The starting design is an 89-residue minibinder that lays its second and third helices against a thioesterase domain-containing protein.

Target sequence: MGIWFKDYNLEAVNSMGKESMTGLLDILVTELGEDSLVGTMPVDHRTKQPFGLLHGGASCVLAESLGSIASNLVVDGSKYAAVGQCINANHIKSARSGLVTGYCKAIHLGKSSHVWEINIYNEDKALVCVSRLTMAIFEKR

Starting design: GREEARRLIEEMAALARRYLARRDVPDFARRVMRRFAKFLEEARRDRERAIRKAETYENPLRALVASAGDDGGELRRQRRLLERLRRLR

Here is the predicted structure of the unmutated complex.
């Protein structure tokens, strides 16, 4: 169970964003660790920039999606919601095809904010993007 | 060698096609298998590249087995075949 509010399975986790940008870009969470999760995104016409490389903005979408999913799994969703507040990203190596894999790990889990580190790698295991995401946590009403 | 890689890729592709033809496949499982089938189609054209990239698809397949179950062991067989392909490096 780790940092998560309850025992989630991957089918449930991946159904949460199916009707959203996460589903449109075919982002899938493939592993849920104790304080981390792993997700993948295709490098194809939906995520490429005009010259055929993975768009840096698409990497940011992957990072934002993984951290947003992670924060919403940490909190009691009946009482709290998490929304993106700030993302910082540096784009390093390129990707041309296949999948990129993001590793999302908890840095700080406070009452009103979460900070996640998301590192994204291509199929050659080269670092494509290093990022940090701050999520704002607020009580639902 | 190279003949073994070709045989592994063809066997995995056949398993993927049978899985995707089922009408009772959960959405997550269908999405994972569709991605894997695309990888296998590319692998037919470039076996050396497929061997290098095989590791990237291991976590997705593991997630599929954990999530969707494994009637008859075909998903576990798919994982074993992918591992064998990776080891041909």
């Amino acid at each position: 169970m780790g940092i998560w509010f309850k025992d989630y399975n991957l089918e449930a986790v991946n159904s949460m964003g199916k009707e959203s940008m996460t589903g449109l870009l075919d982002i899938l969470v493939t592993e849920l660790g104790e304080d981390s999760l792993v997700g993948t995104m295709p490098v194809d016409h939906r995520t490429k920039q005009p010259f055929g490389l993975l768009h840096g903005g698409a990497s940011c979408v992957l990072a934002e999606s993984l951290g947003s999913i992670a924060s919403n799994l940490v909190v009691d969703g009946s009482k709290y919601a998490a929304v993106g507040q700030c993302i910082n990203a540096n784009h390093i190596k390129s990707a041309r095809s296949g999948l990129v894999t993001g590793y999302c790990k908890a840095i700080h889990l406070g009452k009103s904010s979460h900070v996640w580190e998301i590192n994204i790698y291509n199929e050659d295991k080269a670092l494509v993007c290093v990022s940090r995401l701050t999520m704002a946590i607020f009580e639902k009403r | 060698g190279r003949e073994e890689a070709r045989r592994l890729i063809e066997e995995m592709a056949a398993l993927a096609r049978r899985y995707l033809a089922r009408r009772d496949v959960p959405d997550f499982a269908r999405r994972v298998m569709r991605r894997f089938a695309k990888f296998l189609e590319e692998a037919r054209r470039d076996r050396e590249r497929a061997i290098r990239k095989a590791e990237t698809y291991e976590n997705p397949l593991r997630a599929l087995v954990a999530s969707a179950g494994d009637d008859g062991g075909e998903l576990r067989r798919q994982r074993r075949l992918l591992e064998r392909l990776r080891r041909l490096r």

Helix 2 places Phe28 against target Leu10, Glu11 and Asn14, and pairs Arg31 and Arg35 with target Asp26. Helix 3 covers target Thr30 and Leu99 and reaches the charged loop from Glu123 to Lys125. All structures and effects described here are computed predictions, plausible but unverified by measurement. Each trial alters the best binder so far, called the parent.

## Trial 1: Phe28Trp

Tryptophan replaces Phe28, which rests against target Leu10, Glu11 and Asn14. The substitution is predicted to stabilize binding and is carried forward. The pose shifts and the indole settles on target Leu28, a hydrophobic contact that may outweigh the lost salt bridge between binder Asp27 and target Lys18.

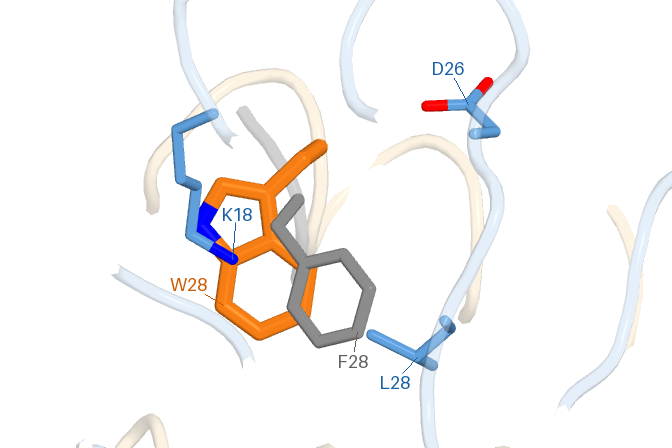
Phe28Trp near target Lys18, Asp26 and Leu28, with the old side chain gray, the new one orange and target residues blue. Here and below, any dashes link polar atoms that lie close in one sampled model; the text counts only contacts that most of the models share.

## Trial 2: Trp28Tyr/Ala66Arg

In the parent, Trp28 touches target Leu28, and Ala66 on helix 3 touches target Leu10. With Trp28Tyr/Ala66Arg, the design is expected to bind more loosely. In a shifted pose, Tyr28 adds contacts with target Leu10, Glu11 and Asn14 and hydrogen-bonds to the Val29 backbone, while Arg66 finds no lasting partner. Either substitution could be responsible.

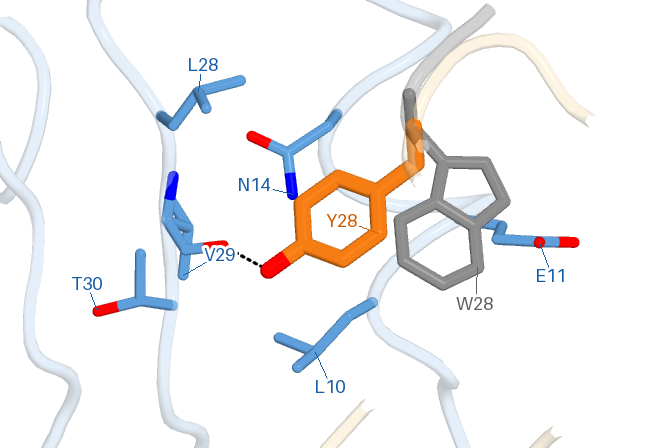
Trp28Tyr among target Leu10, Glu11, Asn14, Leu28 and Val29.

## Trial 3: Arg31Met/Val32Met

Methionines replace Arg31, which forms a salt bridge with target Asp26, and Val32, which grazes target Leu28. The binder's modelled hold is far weaker. No reliable pose emerges; losing the charge pair is a plausible cause, though the substitutions are not separated.

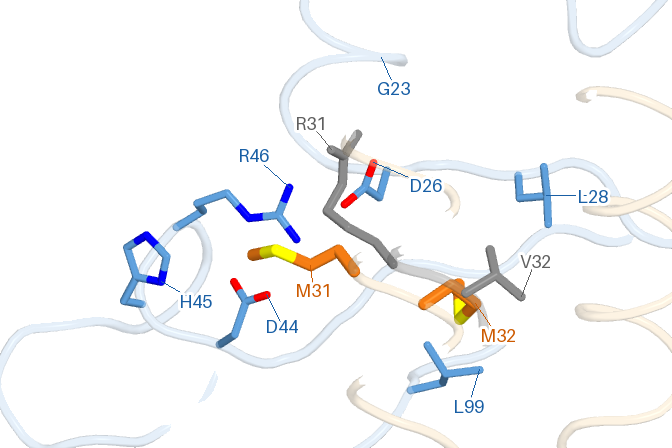
Arg31Met/Val32Met near target Gly23, Asp26 and Leu28.

## Trial 4: Ser67Ala

Ser67Ala removes a hydroxyl from a helix 3 residue that only brushes target Leu10, Glu11 and Asn14. The computed verdict is strongly destabilizing for binding. The binder cannot be placed with confidence, which such light contacts do not explain.

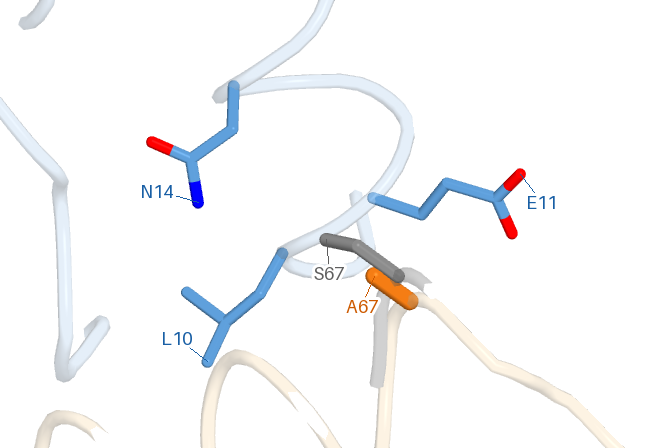
Ser67Ala beside target Leu10, Glu11 and Asn14.

## Trial 5: Trp28Val

Trp28Val exchanges the indole on target Leu28 for a small branched side chain. This variant is predicted to bind more loosely. The pose moves, and Val28 meets target Glu11 and Asn14 instead, probably burying less surface than tryptophan.

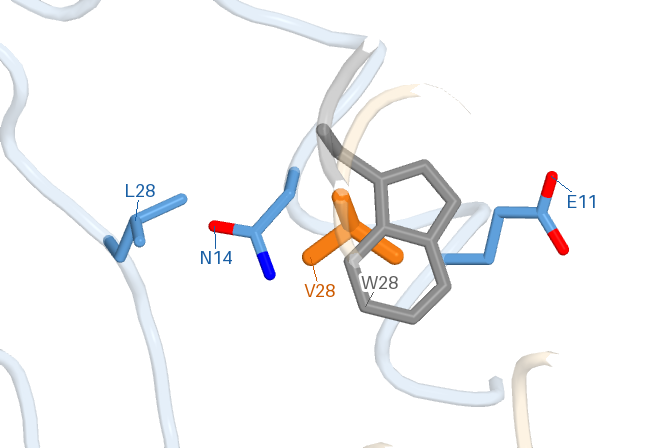
Trp28Val with target Glu11, Asn14 and Leu28.

## Trial 6: Arg31Ile

Arg31Ile puts a hydrocarbon side chain in place of the arginine paired with target Asp26. The expected hold on the target is much weaker. Ile31 lies against target Asp26 and Leu28 but cannot form a salt bridge, suggesting that packing here does not compensate for charge.

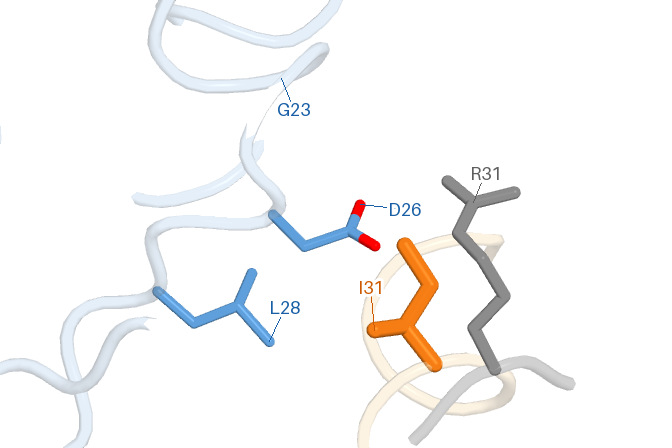
Arg31Ile with target Gly23, Asp26 and Leu28.

## Trial 7: Glu55Ser/Tyr57Leu

Serine replaces Glu55, the salt-bridge partner of target Lys125, and leucine replaces Tyr57, which covers target Leu99 and hydrogen-bonds to Glu123. The pair is predicted to destabilize binding severely. No dependable pose remains, perhaps because helix 3 gives up two polar links to the same loop.

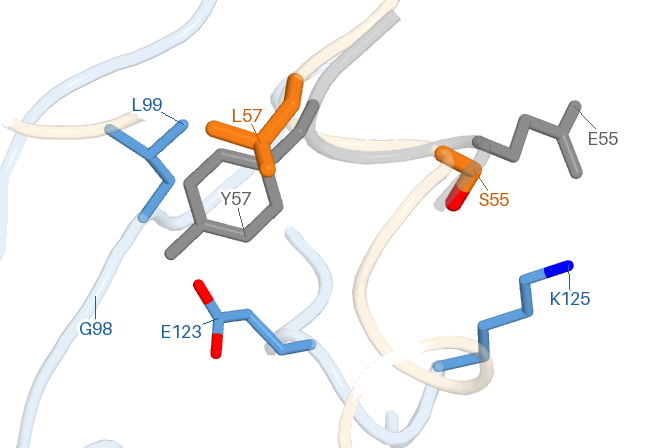
Glu55Ser/Tyr57Leu near target Leu99, Glu123 and Lys125.

## Trial 8: Trp28Asp/Arg52Tyr

Binder Trp28 lies on target Leu28, whereas Arg52 on helix 3 scarcely reaches target Lys125. With Trp28Asp/Arg52Tyr, computed binding is far looser. The placement is uncertain. A carboxylate probably suits the hydrophobic contact poorly, but the tyrosine may also contribute.

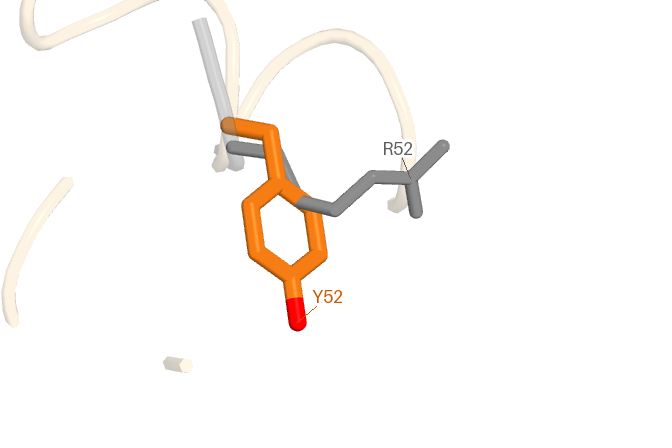
Arg52Tyr, with no target residue close enough to be drawn.

## Trial 9: Ala63Phe

Ala63Phe enlarges a helix 3 residue seated on target Leu28 and Thr30. The binder's predicted hold is far weaker. Phe63 contacts target Leu10 and Leu28, while binder Trp28 loses its contact with the latter, so the ring appears to crowd a closely fitted patch.

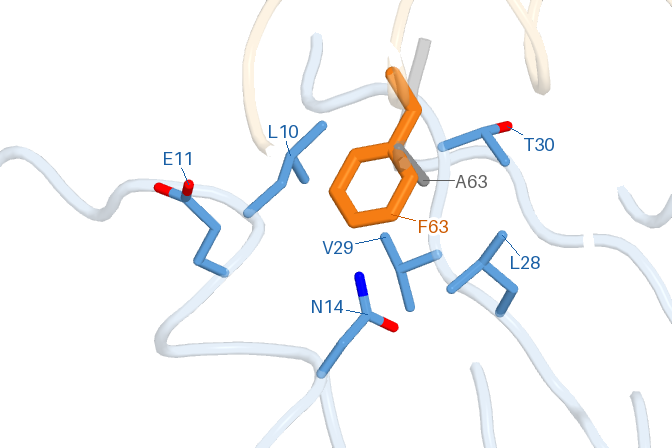
Ala63Phe among target Leu10, Leu28 and Thr30.

## Trial 10: Ala63His

Ala63His introduces a polar ring where the same methyl group meets target Leu28 and Thr30. The modelled effect on binding is strongly destabilizing. No pose is well defined, and together the two ring substitutions suggest that space here is limited.

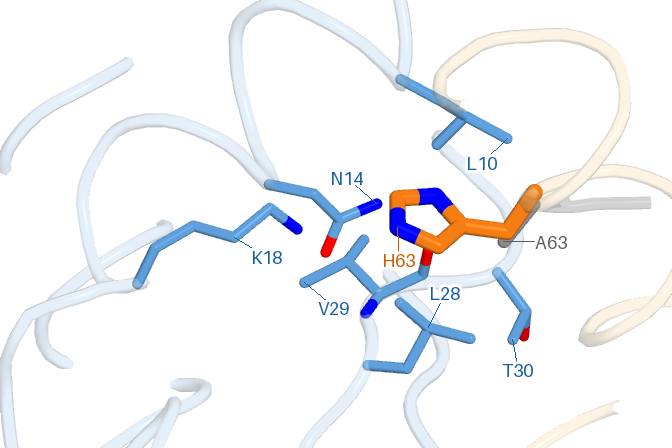
Ala63His near target Leu10, Asn14, Leu28 and Thr30.

## Trial 11: Arg35Phe

Phenylalanine replaces Arg35, which touches target Pro42 and sits near the like charge of target Arg46. The variant is expected to bind more loosely. Phe35 contacts target Pro42 and Asp44; any relief of repulsion may be offset by setting a nonpolar ring beside a carboxylate.

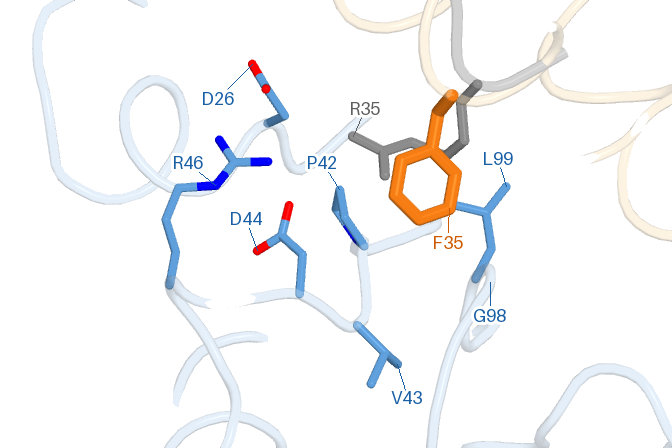
Arg35Phe with target Pro42, Asp44 and Arg46.

## Trial 12: Arg35Phe/Pro60Phe

Phenylalanines replace both Arg35, beside target Pro42, and Pro60, which rests on target Thr40 and Leu99. The computed hold is much weaker. The binder has no reliable placement. Since Arg35Phe alone costs less, bulk at position 60 probably adds to the damage.

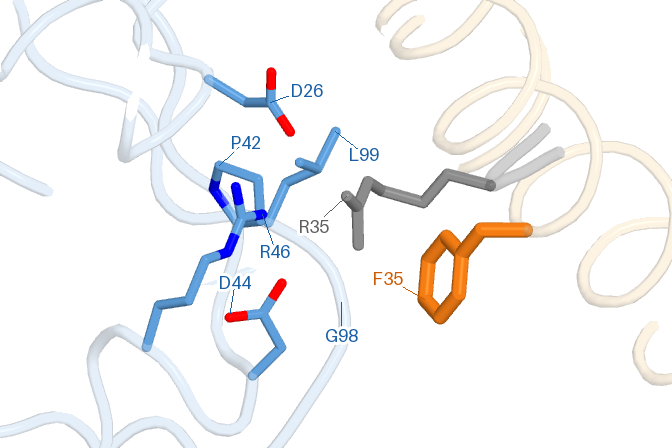
Arg35Phe near target Asp26, Pro42, Asp44 and Leu99.

## Trial 13: Arg52Leu

Arg52Leu removes a positive charge that lies just within reach of target Lys125. The substitution is predicted to stabilize binding and joins Phe28Trp in the parent. Leu52 remains marginal to the interface, but binder Arg49 gains a salt bridge with target Asp124. The benefit may come from that bridge or from reduced repulsion by the lysine.

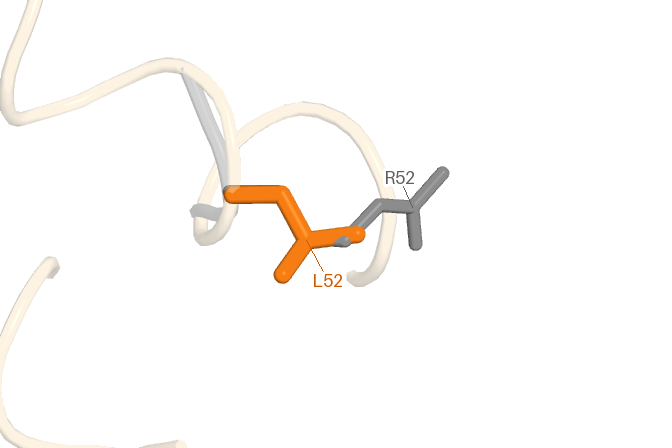
Arg52Leu, with no target residue near enough to appear.

## Trial 14: Asn59Asp/Ser67Ala

In the new parent, Asn59 touches target Thr30 and Ser67 touches target Glu11. With Asn59Asp/Ser67Ala, modelled binding is far looser. The pose is unresolved. Asp59 might repel target Glu31, but Ser67Ala alone is highly unfavorable in the previous parent, so the aspartate's share is unknown.

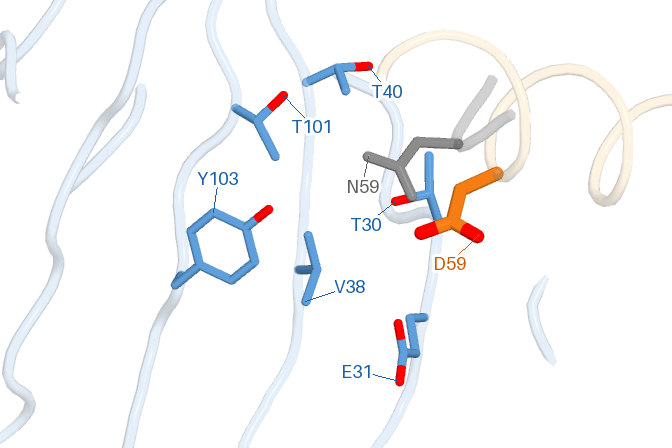
Asn59Asp near target Thr30, Glu31, Val38 and Tyr103.

## Trial 15: Arg62Glu

Arg62Glu reverses the charge of a helix 3 residue that forms a salt bridge with target Glu31. The binder's expected hold is far weaker. No trustworthy pose is found, consistent with an attraction turning into repulsion between carboxylates.

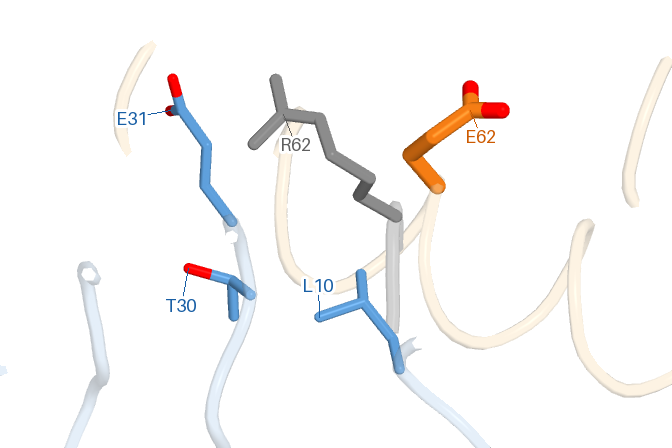
Arg62Glu with target Leu10, Thr30 and Glu31.

## Trial 16: Arg49Leu

Leucine replaces Arg49, the helix 3 partner of target Asp124. The computed verdict is destabilizing for binding. Leu49 makes no persistent contact with the target, so the missing salt bridge is the likely cost.

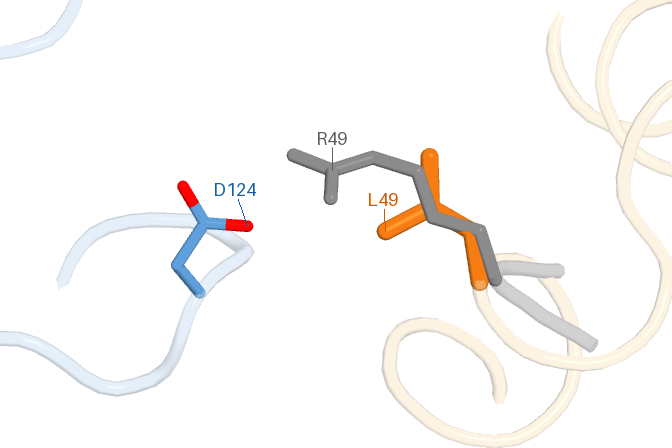
Arg49Leu beside target Asp124.

## Trial 17: Arg49Trp

Arg49Trp exchanges the same partner of target Asp124 for a large aromatic residue. The design is predicted to bind much more loosely. Its position becomes uncertain, suggesting that the indole's bulk imposes a penalty beyond the loss of charge.

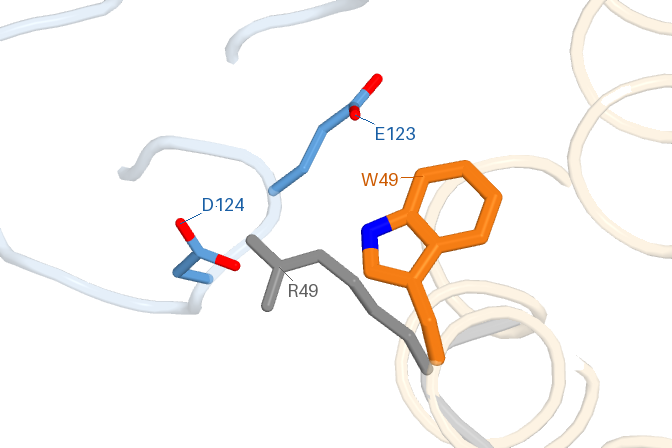
Arg49Trp near target Glu123 and Asp124.

## Trial 18: Arg35Gln/Asn59Arg

In this parent, Arg35 pairs with target Asp26, touches Pro42 and lies near Arg46, while binder Asn59 contacts only target Thr30. In the Arg35Gln/Asn59Arg variant the modelled hold is stronger, and both substitutions are kept.

Gln35 rests on target Pro42 and Leu99 without bringing a like charge toward Arg46. Binder Arg59 extends across target Thr30, Glu31 and Val38, forming a salt bridge with Glu31 and a hydrogen bond with Tyr103. Elsewhere, binder Trp28 moves from target Leu28 to Glu11 and Asn14, binder Arg31 gains a hydrogen bond to the target's Gly23 backbone, and binder Arg49 loses its bridge. Better charge matching at both sites is a plausible explanation, although neither substitution is tested alone.

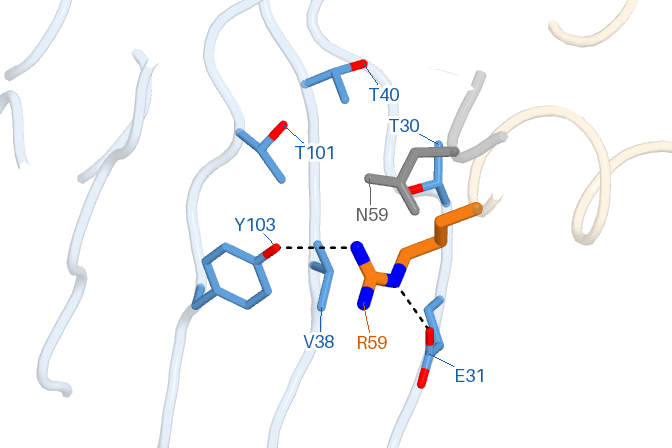
Asn59Arg among target Thr30, Glu31, Val38 and Tyr103.

## Trial 19: Arg59Asp

Arg59Asp shortens the side chain spanning target Thr30, Glu31, Val38 and Tyr103 and reverses its charge. The change is predicted to destabilize binding greatly. Asp59 retains only the packing against target Thr30 and sits close to the Glu31 carboxylate, supporting the inference that reach and positive charge matter here.

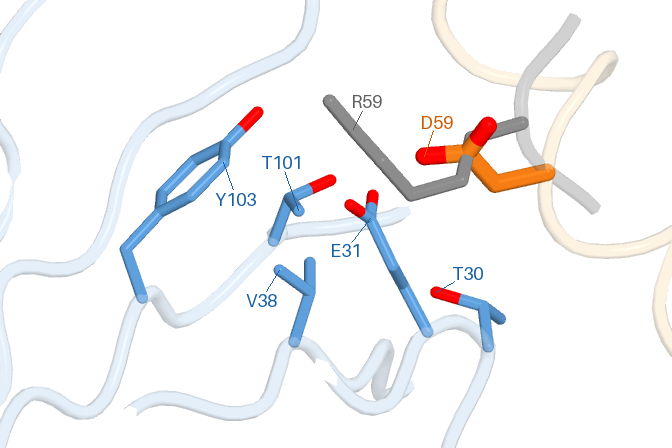
Arg59Asp with target Thr30, Glu31, Val38 and Tyr103.

## What the target asks of a binder

The best design is that of trial 18, which carries Phe28Trp/Arg35Gln/Arg52Leu/Asn59Arg and is predicted to bind far better than the start.

Final design: GREEARRLIEEMAALARRYLARRDVPDWARRVMRQFAKFLEEARRDRERAILKAETYERPLRALVASAGDDGGELRRQRRLLERLRRLR

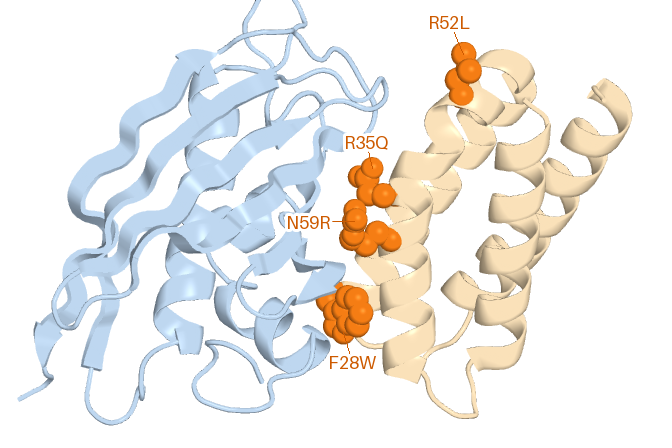
The final complex, with the target pale blue, the binder pale orange and side chains that differ from the start as orange spheres.

The predictions favor arginines facing the target's acidic residues, with binder Arg31 at target Asp26 and binder Arg59 at target Glu31. Arg49 and Arg62 are also preferred to the replacements tried, although their salt bridges are absent from the final interface. On helix 2, tryptophan is the favored residue at position 28, finally lying against target Leu10, Glu11 and Asn14, and neutral, polar glutamine suits position 35, at least alongside Arg59.

On helix 3, the predictions favor compact Pro60 and Ala63 over target Thr30, leucine at the peripheral position 52, and serine at 67. Glu55 and Tyr57, tested only together, are best kept for their links to target Lys125 and Glu123. The changes to avoid are hydrophobic replacements for Arg31 or Arg49, acidic residues at 59 or 62, a small side chain at 28, phenylalanine at 35, and aromatic rings at 63 and probably 60.